# Swapping side chains on a minibinder for a Streptomyces acetyltransferase

The target, a GNAT family N-acetyltransferase from Streptomyces: MPDAGPQGTAHPITLTDGTTTRTREVTPADLGPIQALHRRCSPVSRALRYHAGKPELSPAGWRLLSDPERGTTLVTTTAQRTDRIIAMTNVMRTDQQGVGELAVLVEDEWQSKGLGTALAVHAADVARRAGHHTLTATVAVANTPMLHVLESLDAPPTRATGPVLDIHIPIAGDTCQEHVTTWA

The starting design, a minibinder of 70 residues: SKYDELMSKLDDYKANGASKYAIDELFNEAVDWYKSVMKNSKSKEEKDRVTEEMDHFFGEMADVRPPRYL

This is the structural model for those sequences.
């Protein structure tokens, strides 16, 4: 197990139904399980994540999302099935210094169990340690679950009336631990 | 059908051009319809058909709304 080194840095998240999960940095061996995650996701879960039709993650997309110079990609498994990825979380560099872009994909079966919120909180910690002071997210207004996740990170109330929102979340010196533990 | 309506709007936007606002509104409309079917339908056959239709719709939408990788 030493060759799976990131397991020693795995972040535990307990879901609202009691299921335990592990979240860790992506490795090259995760390509297959990540592609399988995409195939299991509904077309709408993928469309909401990528803002377009995307039946699978392309080789070019994988190279971008897995490149440590471009950002951090985290993968989540249950504690019982470490070979099945059920979520992928990205904090990617933007062209603005200190600003990372957040995106989260959770397999449909695992949605609405508090995982998305806990992943966003964890991603904020990861981004802060990487030197970011702000997370940004681009979210379609039909993506109600993601909007609620971002509200739990103290995202400002949206004033935009358009169909897609660009949300900025200050993260410097901030944690949302109380909000995560009390918000279902 | 709602799928035929969504595809008709998309085909029109491809042929005549459309603002980003209109394309994004169509995207949200399609998402809301899928969610409504999955919430309200009692038919596995209908859910499977709509899933296939929405896979196709979003695939065709990529011509005017390219995927974001971040």
């Amino acid at each position: 197990m030493p060759d799976a080194g990131p397991q020693g840095t795995a972040h535990p998240i307990t879901l609202t139904d009691g299921t335990t999960t592990r979240t860790r940095e992506v490795t090259p061996a995760d390509l297959g399980p990540i592609q399988a995650l995409h195939r299991r996701c509904s077309p709408v879960s993928r469309a909401l994540r990528y803002h377009a039709g995307k039946p699978e993650l392309s080789p070019a997309g994988w190279r971008l999302l897995s490149d440590p110079e471009r950002g951090t990609t985290l993968v989540t498994t249950t504690a019982q099935r470490t070979d099945r990825i059920i979520a992928m979380t990205n904090v990617m560099r933007t062209d603005q210094q200190g600003v990372g872009e957040l995106a989260v994909l959770v397999e449909d079966e695992w949605q609405s169990k508090g995982l998305g919120t806990a992943l966003a909180v964890h991603a904020a910690d990861v981004a802060r340690r990487a030197g970011h002071h702000t997370l940004t997210a681009t979210v379609a207004v039909a993506n109600t679950p993601m909007l609620h996740v971002l509200e739990s990170l103290d995202a400002p109330p949206t004033r935009a009336t358009g169909p897609v929102l660009d949300i900025h979340i200050p993260i410097a010196g901030d944690t949302c631990q109380e909000h995560v533990t009390t918000w279902a | 059908s709602k799928y035929d309506e969504l595809m008709s709007k998309l085909d029109d936007y491809k042929a005549n051009g459309a603002s980003k606002y209109a394309i994004d509104e169509l995207f949200n409309e399609a998402v809301d319809w899928y969610k409504s079917v999955m919430k309200n339908s009692k038919s596995k056959e209908e859910k499977d058909r709509v899933t296939e239709e929405m896979d196709h719709f979003f695939g065709e939408m990529a011509d005017v709304r390219p995927p974001r990788y971040l």

The binder's second helix lay across the target's Val44, Ala47 and Leu48 and reached the loops bearing Ala142 and Pro163. Its third helix met target Pro43, Arg46 and Gly53, while its tail ran past target His51 toward the strand residues Met92 and Glu101.

Nothing here was measured: structures and outcomes alike are computational predictions. Each step made one or two swaps in the template, meaning the best design so far.

## Step 1: Tyr21 to Trp

Tyr21 to Trp was predicted to be roughly neutral for binding. The tyrosine, in the second helix, rested on target Pro163. The larger ring also reached Gly162, while the binder's Leu70 lost touch with target Glu101. Covering more of this loop brought no clear return, and the template kept its tyrosine.

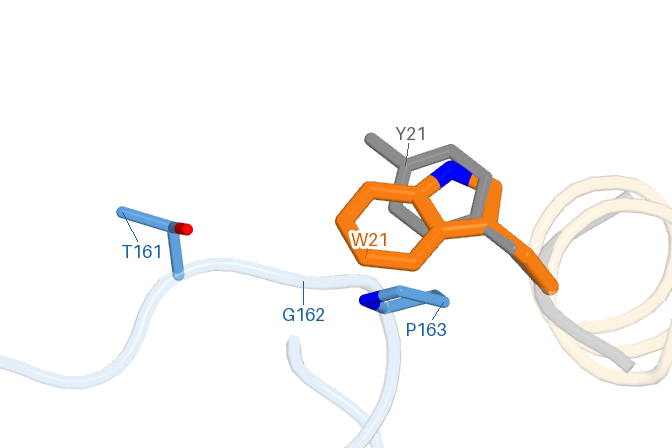
Tyr21 to Trp beside target Gly162 and Pro163, with the old side chain gray, the new one orange and target residues blue. Throughout, dashed lines are the polar contacts of just the one model drawn; the text goes by what most predictions agree on, which may be fewer bonds.

## Step 2: Arg68 to Phe and Tyr69 to Trp

As a result of Arg68 to Phe and Tyr69 to Trp, both in the tail, predicted affinity decreased. Phenylalanine kept the backbone hydrogen bond to target Tyr50 but could not replace arginine's salt bridge to Glu101 or hydrogen bond to Thr138. Tryptophan gave up a hydrogen bond to target Lys54 and settled against Tyr50 and Leu57. The lost polar pairings may explain the decline, though neither swap was tested alone.

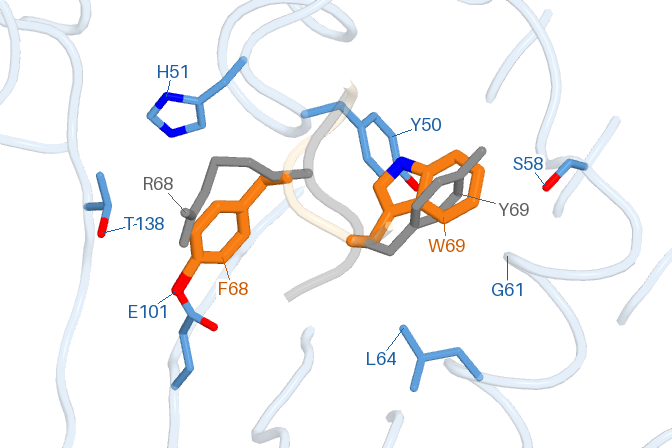
Arg68 to Phe and Tyr69 to Trp near target Tyr50, His51, Glu101 and Thr138.

## Step 3: Asp24 to Val

Introducing Asp24 to Val into the second helix sharply lowered predicted affinity. Both side chains lay against target Pro163 and Val164, so local packing offered little explanation. Elsewhere, the binder's Asn28 and Arg65 lost their hydrogen bonds to the target backbone at Ala142 and His51. The branched valine may have shifted how the binder sat.

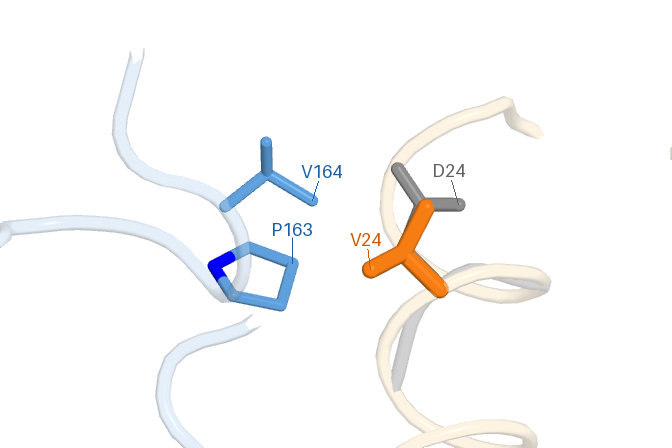
Asp24 to Val beside target Pro163 and Val164.

## Step 4: Tyr34 to Thr and Phe58 to Leu

The variant with Tyr34 to Thr and Phe58 to Leu seemed, as modelled, to bind less strongly than the template. On the second helix, tyrosine had covered target Ser42, Pro43 and Val44, whereas threonine reached only Val44. On the third, leucine traded target Val44 for Pro43 and lost phenylalanine's backbone hydrogen bond to Gly53. The binder's Met54 picked up Val44, but apparently could not make up for the missing rings.

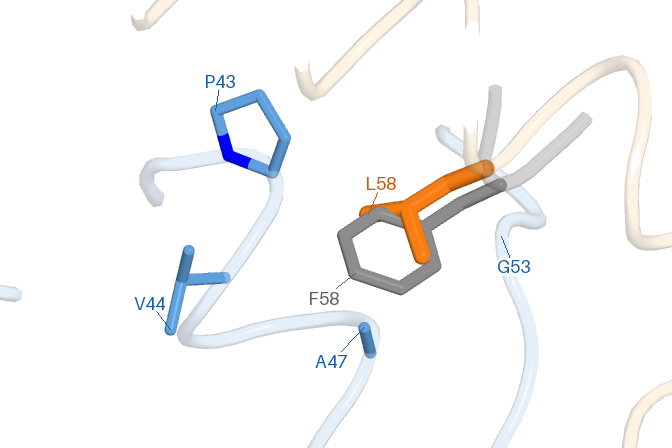
Phe58 to Leu among target Pro43, Val44, Ala47 and Gly53.

## Step 5: Glu25 to Met and Lys35 to Leu

Next came Glu25 to Met and Lys35 to Leu in the second helix, and the result was a looser predicted binder. Methionine leaned on target Pro163 as glutamate had. Leucine, lacking an amino group, lost lysine's hydrogen bond to the backbone of target Ala142. The binder's Tyr34 also came away from target Ser42 and Pro43, which may have contributed.

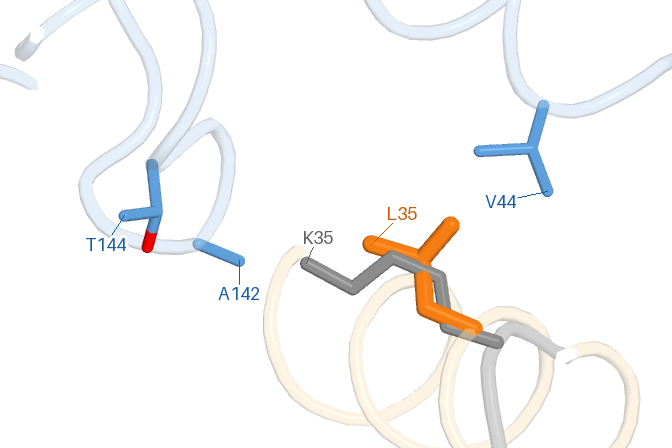
Lys35 to Leu near target Val44, Ala142 and Thr144.

## Step 6: Val31 to Thr and Tyr34 to Trp

Val31 to Thr with Tyr34 to Trp amounted to a large downgrade in predicted binding. Valine had sat on the second helix amid target Val44, Leu48 and Ala142. Threonine lost Val44, and tryptophan lost target Pro43. A hydroxyl is plausibly costly in such an oily patch, but the bulkier ring could share the blame.

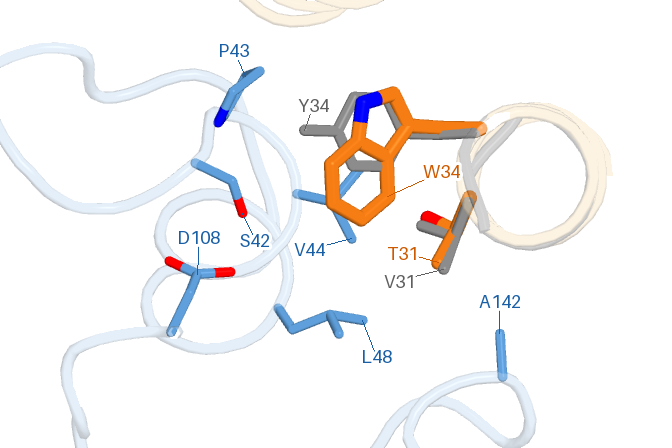
Val31 to Thr and Tyr34 to Trp near target Ser42, Pro43, Val44, Leu48 and Ala142.

## Step 7: Lys35 to Glu

Lys35 to Glu was likely neutral for binding, by the prediction, and was not kept. The hydrogen bond to target Ala142 vanished, and glutamate only grazed Val44 and Leu48. That bond therefore looked dispensable, suggesting that its loss alone did not explain step 5.

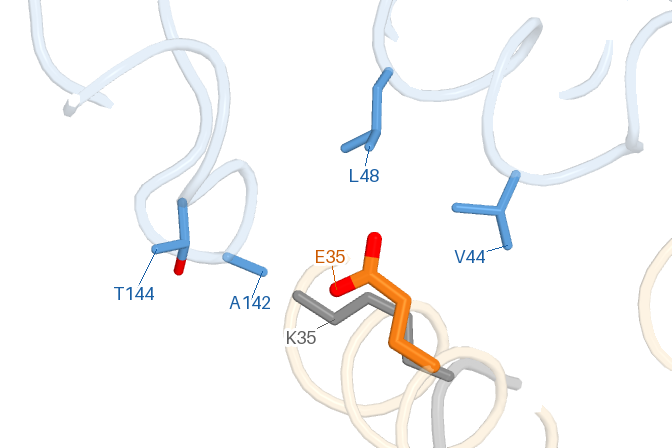
Lys35 to Glu near target Val44, Leu48 and Ala142.

## Step 8: Phe27 to Tyr and Met54 to Ser

With Phe27 to Tyr and Met54 to Ser, computed affinity fell. Phenylalanine, on the second helix, had nestled among target Ala47, Leu48, His51 and Ala140. Tyrosine added a hydrogen bond to the Ala47 backbone but lost Leu48, while the third helix's new serine met target Pro43. The pocket may prefer a purely nonpolar ring, or the binder may have missed methionine's bulk.

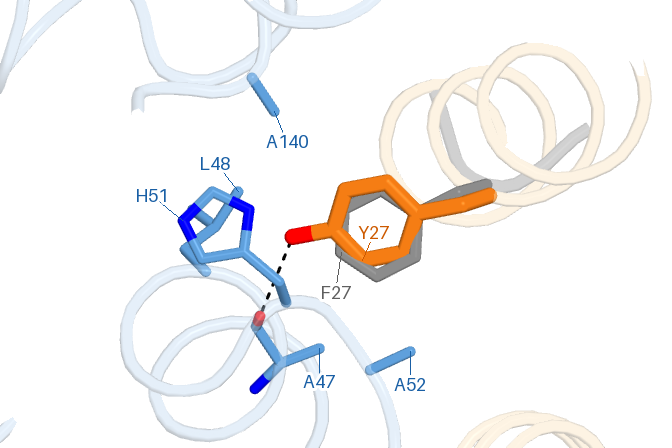
Phe27 to Tyr among target Ala47, Leu48, His51 and Ala140.

## Step 9: Phe27 to Asn and Val31 to Phe

Putting Phe27 to Asn and Val31 to Phe into the binder greatly reduced its predicted affinity. No reliable bound arrangement emerged, so the new contacts were unknown. Both original residues had touched target Leu48, and making one small and polar while enlarging the other probably spoiled the hydrophobic fit.

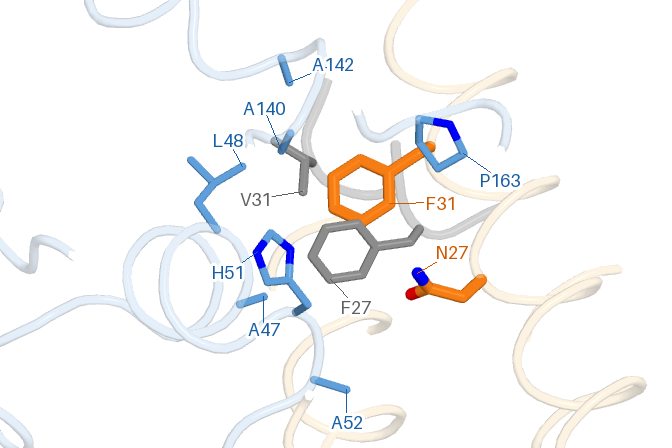
Phe27 to Asn and Val31 to Phe, shown with target Ala47, Leu48, His51 and Ala142.

## Step 10: Phe27 to Tyr and Lys35 to Pro

The design carrying Phe27 to Tyr and Lys35 to Pro appeared in the prediction to bind far less strongly. Tyrosine again exchanged target Leu48 for a hydrogen bond to Ala47. Proline touched target Val44 instead of bonding to Ala142, and the binder's Asn28 lost its bond to target Pro163. Since glutamate was tolerated at position 35, proline's tendency to distort helices is a reasonable suspect, alongside the tyrosine.

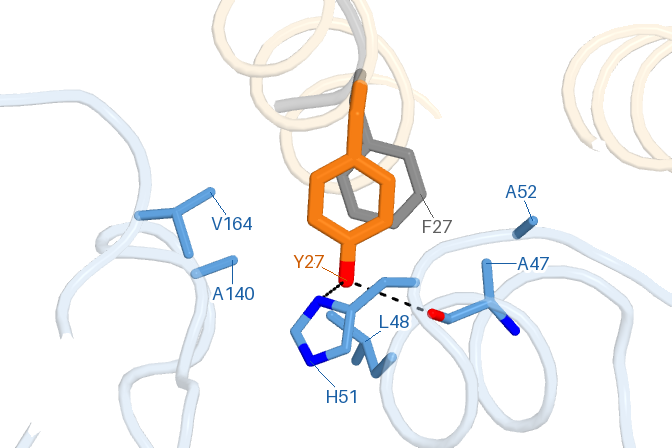
Phe27 to Tyr near target Ala47, Leu48, His51, Ala140 and Val164.

## Step 11: Asn28 to Ser and Thr51 to Ala

Here the swaps were Asn28 to Ser and Thr51 to Ala, and the modelled binder was much looser. From the second helix, asparagine had hydrogen bonded to the target backbone at both Ala142 and Pro163. The shorter serine held only Pro163, and alanine, in the third helix, scarcely reached threonine's old partner, target Pro43. Breaking the link between the target loops was a plausible cause, though not an isolated one.

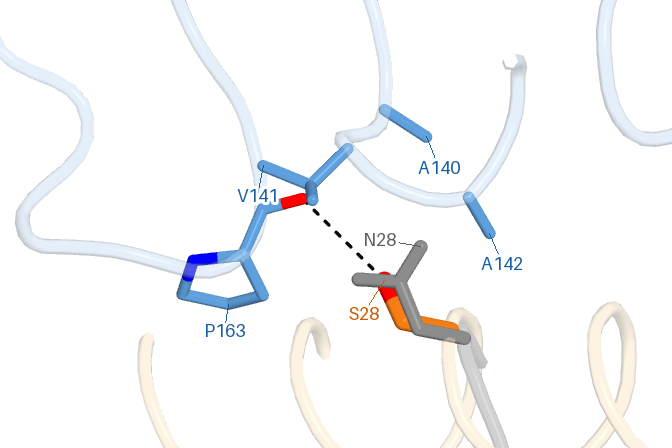
Asn28 to Ser near target Val141, Ala142 and Pro163.

## Step 12: Asp55 to Glu

Asp55 to Glu counted as an upgrade to predicted binding. This third-helix residue kept its salt bridge with target Arg46 and its contact with Pro43, and the binder's neighboring Met54 now settled onto Pro43 too. The extra methylene may have let the charges pair more comfortably. This design became the template.

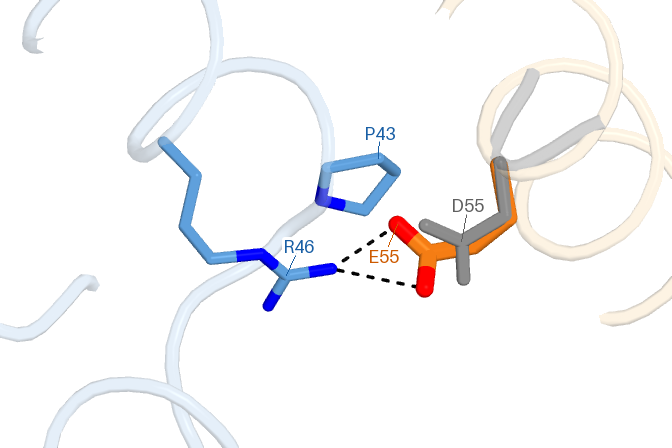
Asp55 to Glu beside target Pro43 and Arg46.

## Step 13: Asn28 to Ser and Tyr34 to Arg

Asn28 to Ser with Tyr34 to Arg was predicted to be highly detrimental to binding. In the new template, asparagine bonded to the target backbone at Val141, Ala142 and Pro163, and tyrosine covered target Ser42 through Val44. The variant could not be placed with confidence, perhaps because both footholds were disturbed at once.

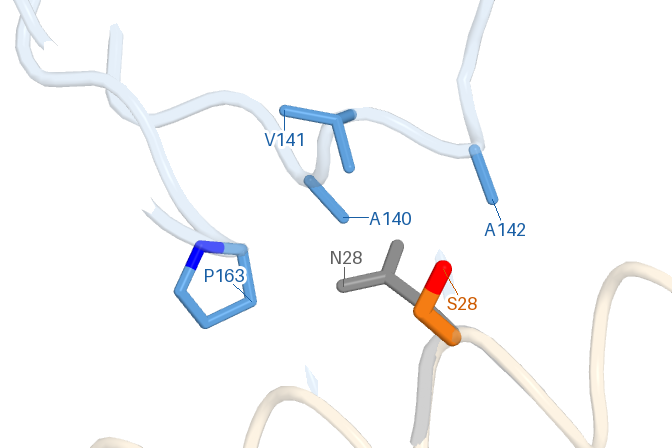
Asn28 to Ser near target Val141, Ala142 and Pro163, with the variant laid onto the template's pose.

## Step 14: Asn28 to Pro and Tyr69 to Phe

Following Asn28 to Pro and Tyr69 to Phe, expected affinity dropped steeply. The binder's position was again uncertain, leaving only chemistry to go on. Proline lacks asparagine's side-chain amide and strains helices, while phenylalanine lacks the hydroxyl that probably bonded to target Lys54.

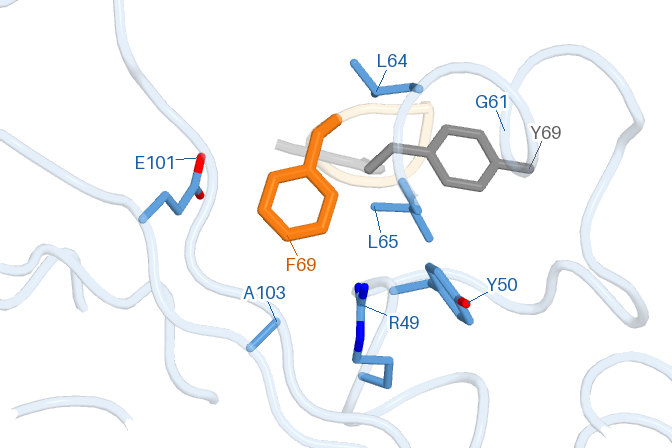
Tyr69 to Phe, shown with target Tyr50, Gly61 and Leu64.

## Step 15: Asn28 to Tyr

Introducing Asn28 to Tyr alone cut predicted affinity severely. The ring lay against target Leu48, Pro163 and Val164 but made none of asparagine's hydrogen bonds. The binder's Tyr21 and Asp24 also lost their hold around target Pro163, as though wedged away. This isolated position 28 and supported the idea that it needs a compact amide.

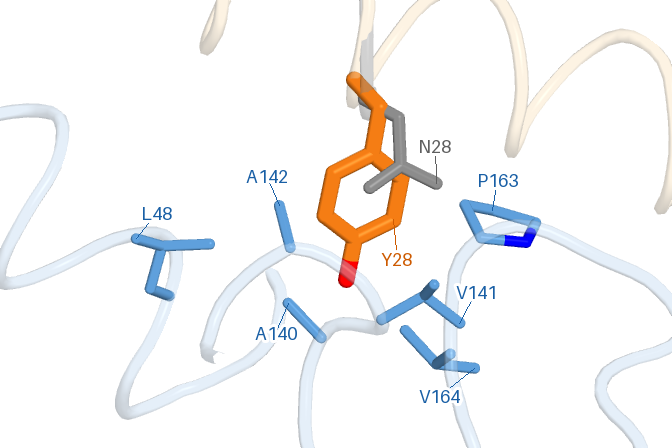
Asn28 to Tyr among target Leu48, Ala142, Pro163 and Val164.

## Step 16: Arg68 to Val and Leu70 to Glu

With Arg68 to Val and Leu70 to Glu, the modelled binder seemed to hold the target less strongly. Valine retained target Tyr50 and His51 but lost Glu101 and Thr138. Glutamate left leucine's nonpolar partners, target Leu64 and Met92, for a hydrogen bond to Ser58. As in step 2, losing the salt bridge may have mattered, but a second swap clouded the comparison.

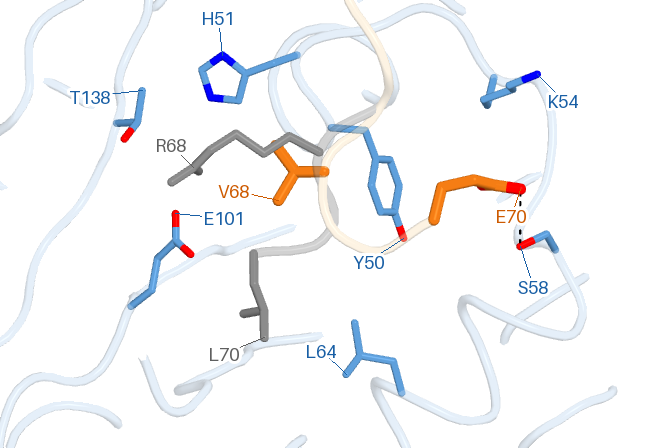
Arg68 to Val and Leu70 to Glu near target His51, Ser58, Leu64 and Glu101.

## Step 17: Gly59 to Phe and Ala62 to Arg

Under evaluation were Gly59 to Phe and Ala62 to Arg, and they gave a tighter predicted binder. The small third-helix residues had only brushed target Gly53. Now phenylalanine rested on target Pro55 and arginine lay against Gly53, with no salt bridge involved. Filling this space apparently outweighed losing the contacts of binder Tyr34 and Met54 with target Pro43, and of binder Asn28 with target Val141. Both swaps entered the template, their separate contributions unknown.

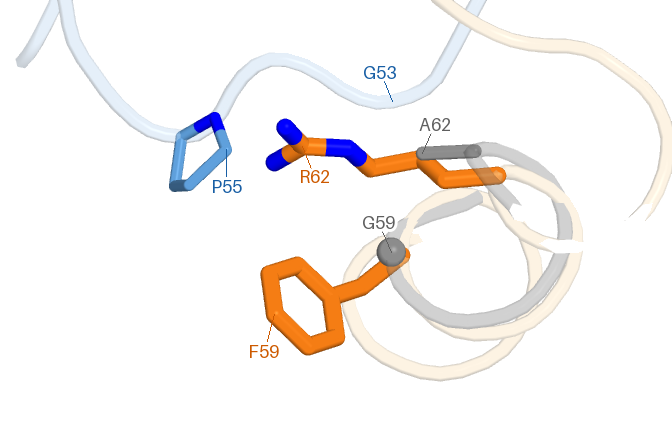
Gly59 to Phe and Ala62 to Arg beside target Gly53 and Pro55.

## Step 18: Pro67 to Glu

Pro67 to Glu was best read as a neutral swap for predicted binding. The tail's proline had touched target Ala52, whereas glutamate met Tyr50 and formed a salt bridge with Lys54. Added flexibility may have offset the new charge pair. The template kept proline.

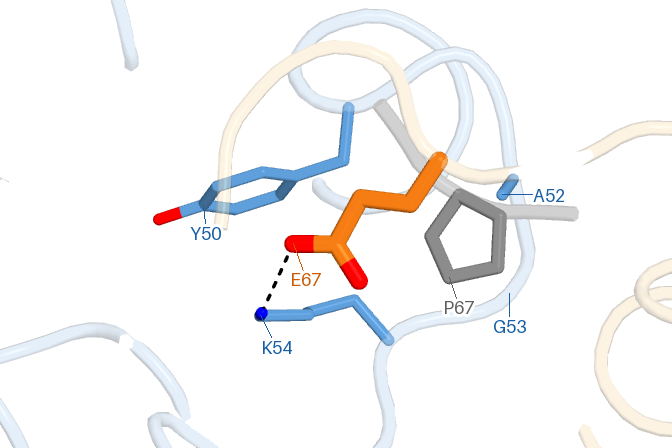
Pro67 to Glu near target Tyr50, Ala52 and Lys54.

## The final design

The best design carried Asp55 to Glu, Gly59 to Phe and Ala62 to Arg. It had a confidently modelled interface and was predicted to bind better than the start.

Its sequence: SKYDELMSKLDDYKANGASKYAIDELFNEAVDWYKSVMKNSKSKEEKDRVTEEMEHFFFEMRDVRPPRYL

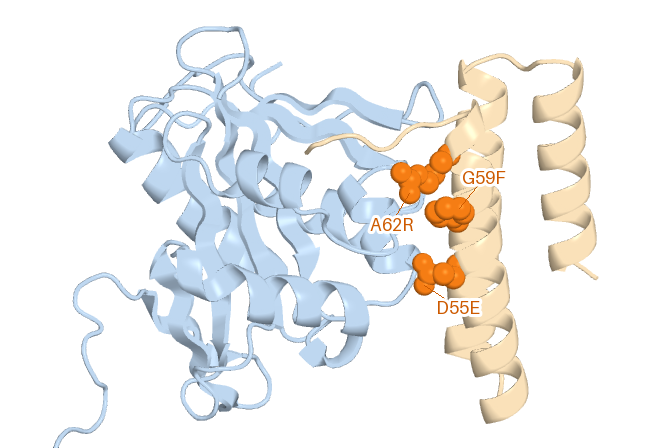
The final complex, with the target pale blue, the binder pale orange and the changed side chains as orange spheres.

## What this target wants

On the binder's second helix, the predictions favored Asn28 linking the target backbone at Ala142 and Pro163, with Asp24 beside it. Single swaps at either position were very costly. Paired swaps suggested keeping nonpolar Phe27 and Val31 and aromatic Tyr34 and Phe58 around target Val44, Ala47 and Leu48. In the tail, they pointed to a positive Arg68 facing target Glu101 and a nonpolar Leu70.

The predicted gains came on the third helix, from a longer acid at position 55 facing target Arg46, and from larger side chains at 59 and 62, taken together, against the target's Gly53 to Pro55 loop. Binder positions 21, 35 and 67 each tolerated a swap without benefit. The predictions disfavored designs that put proline in the second helix, polar groups in the hydrophobic patch, or nonpolar side chains in place of Asp24 or Arg68.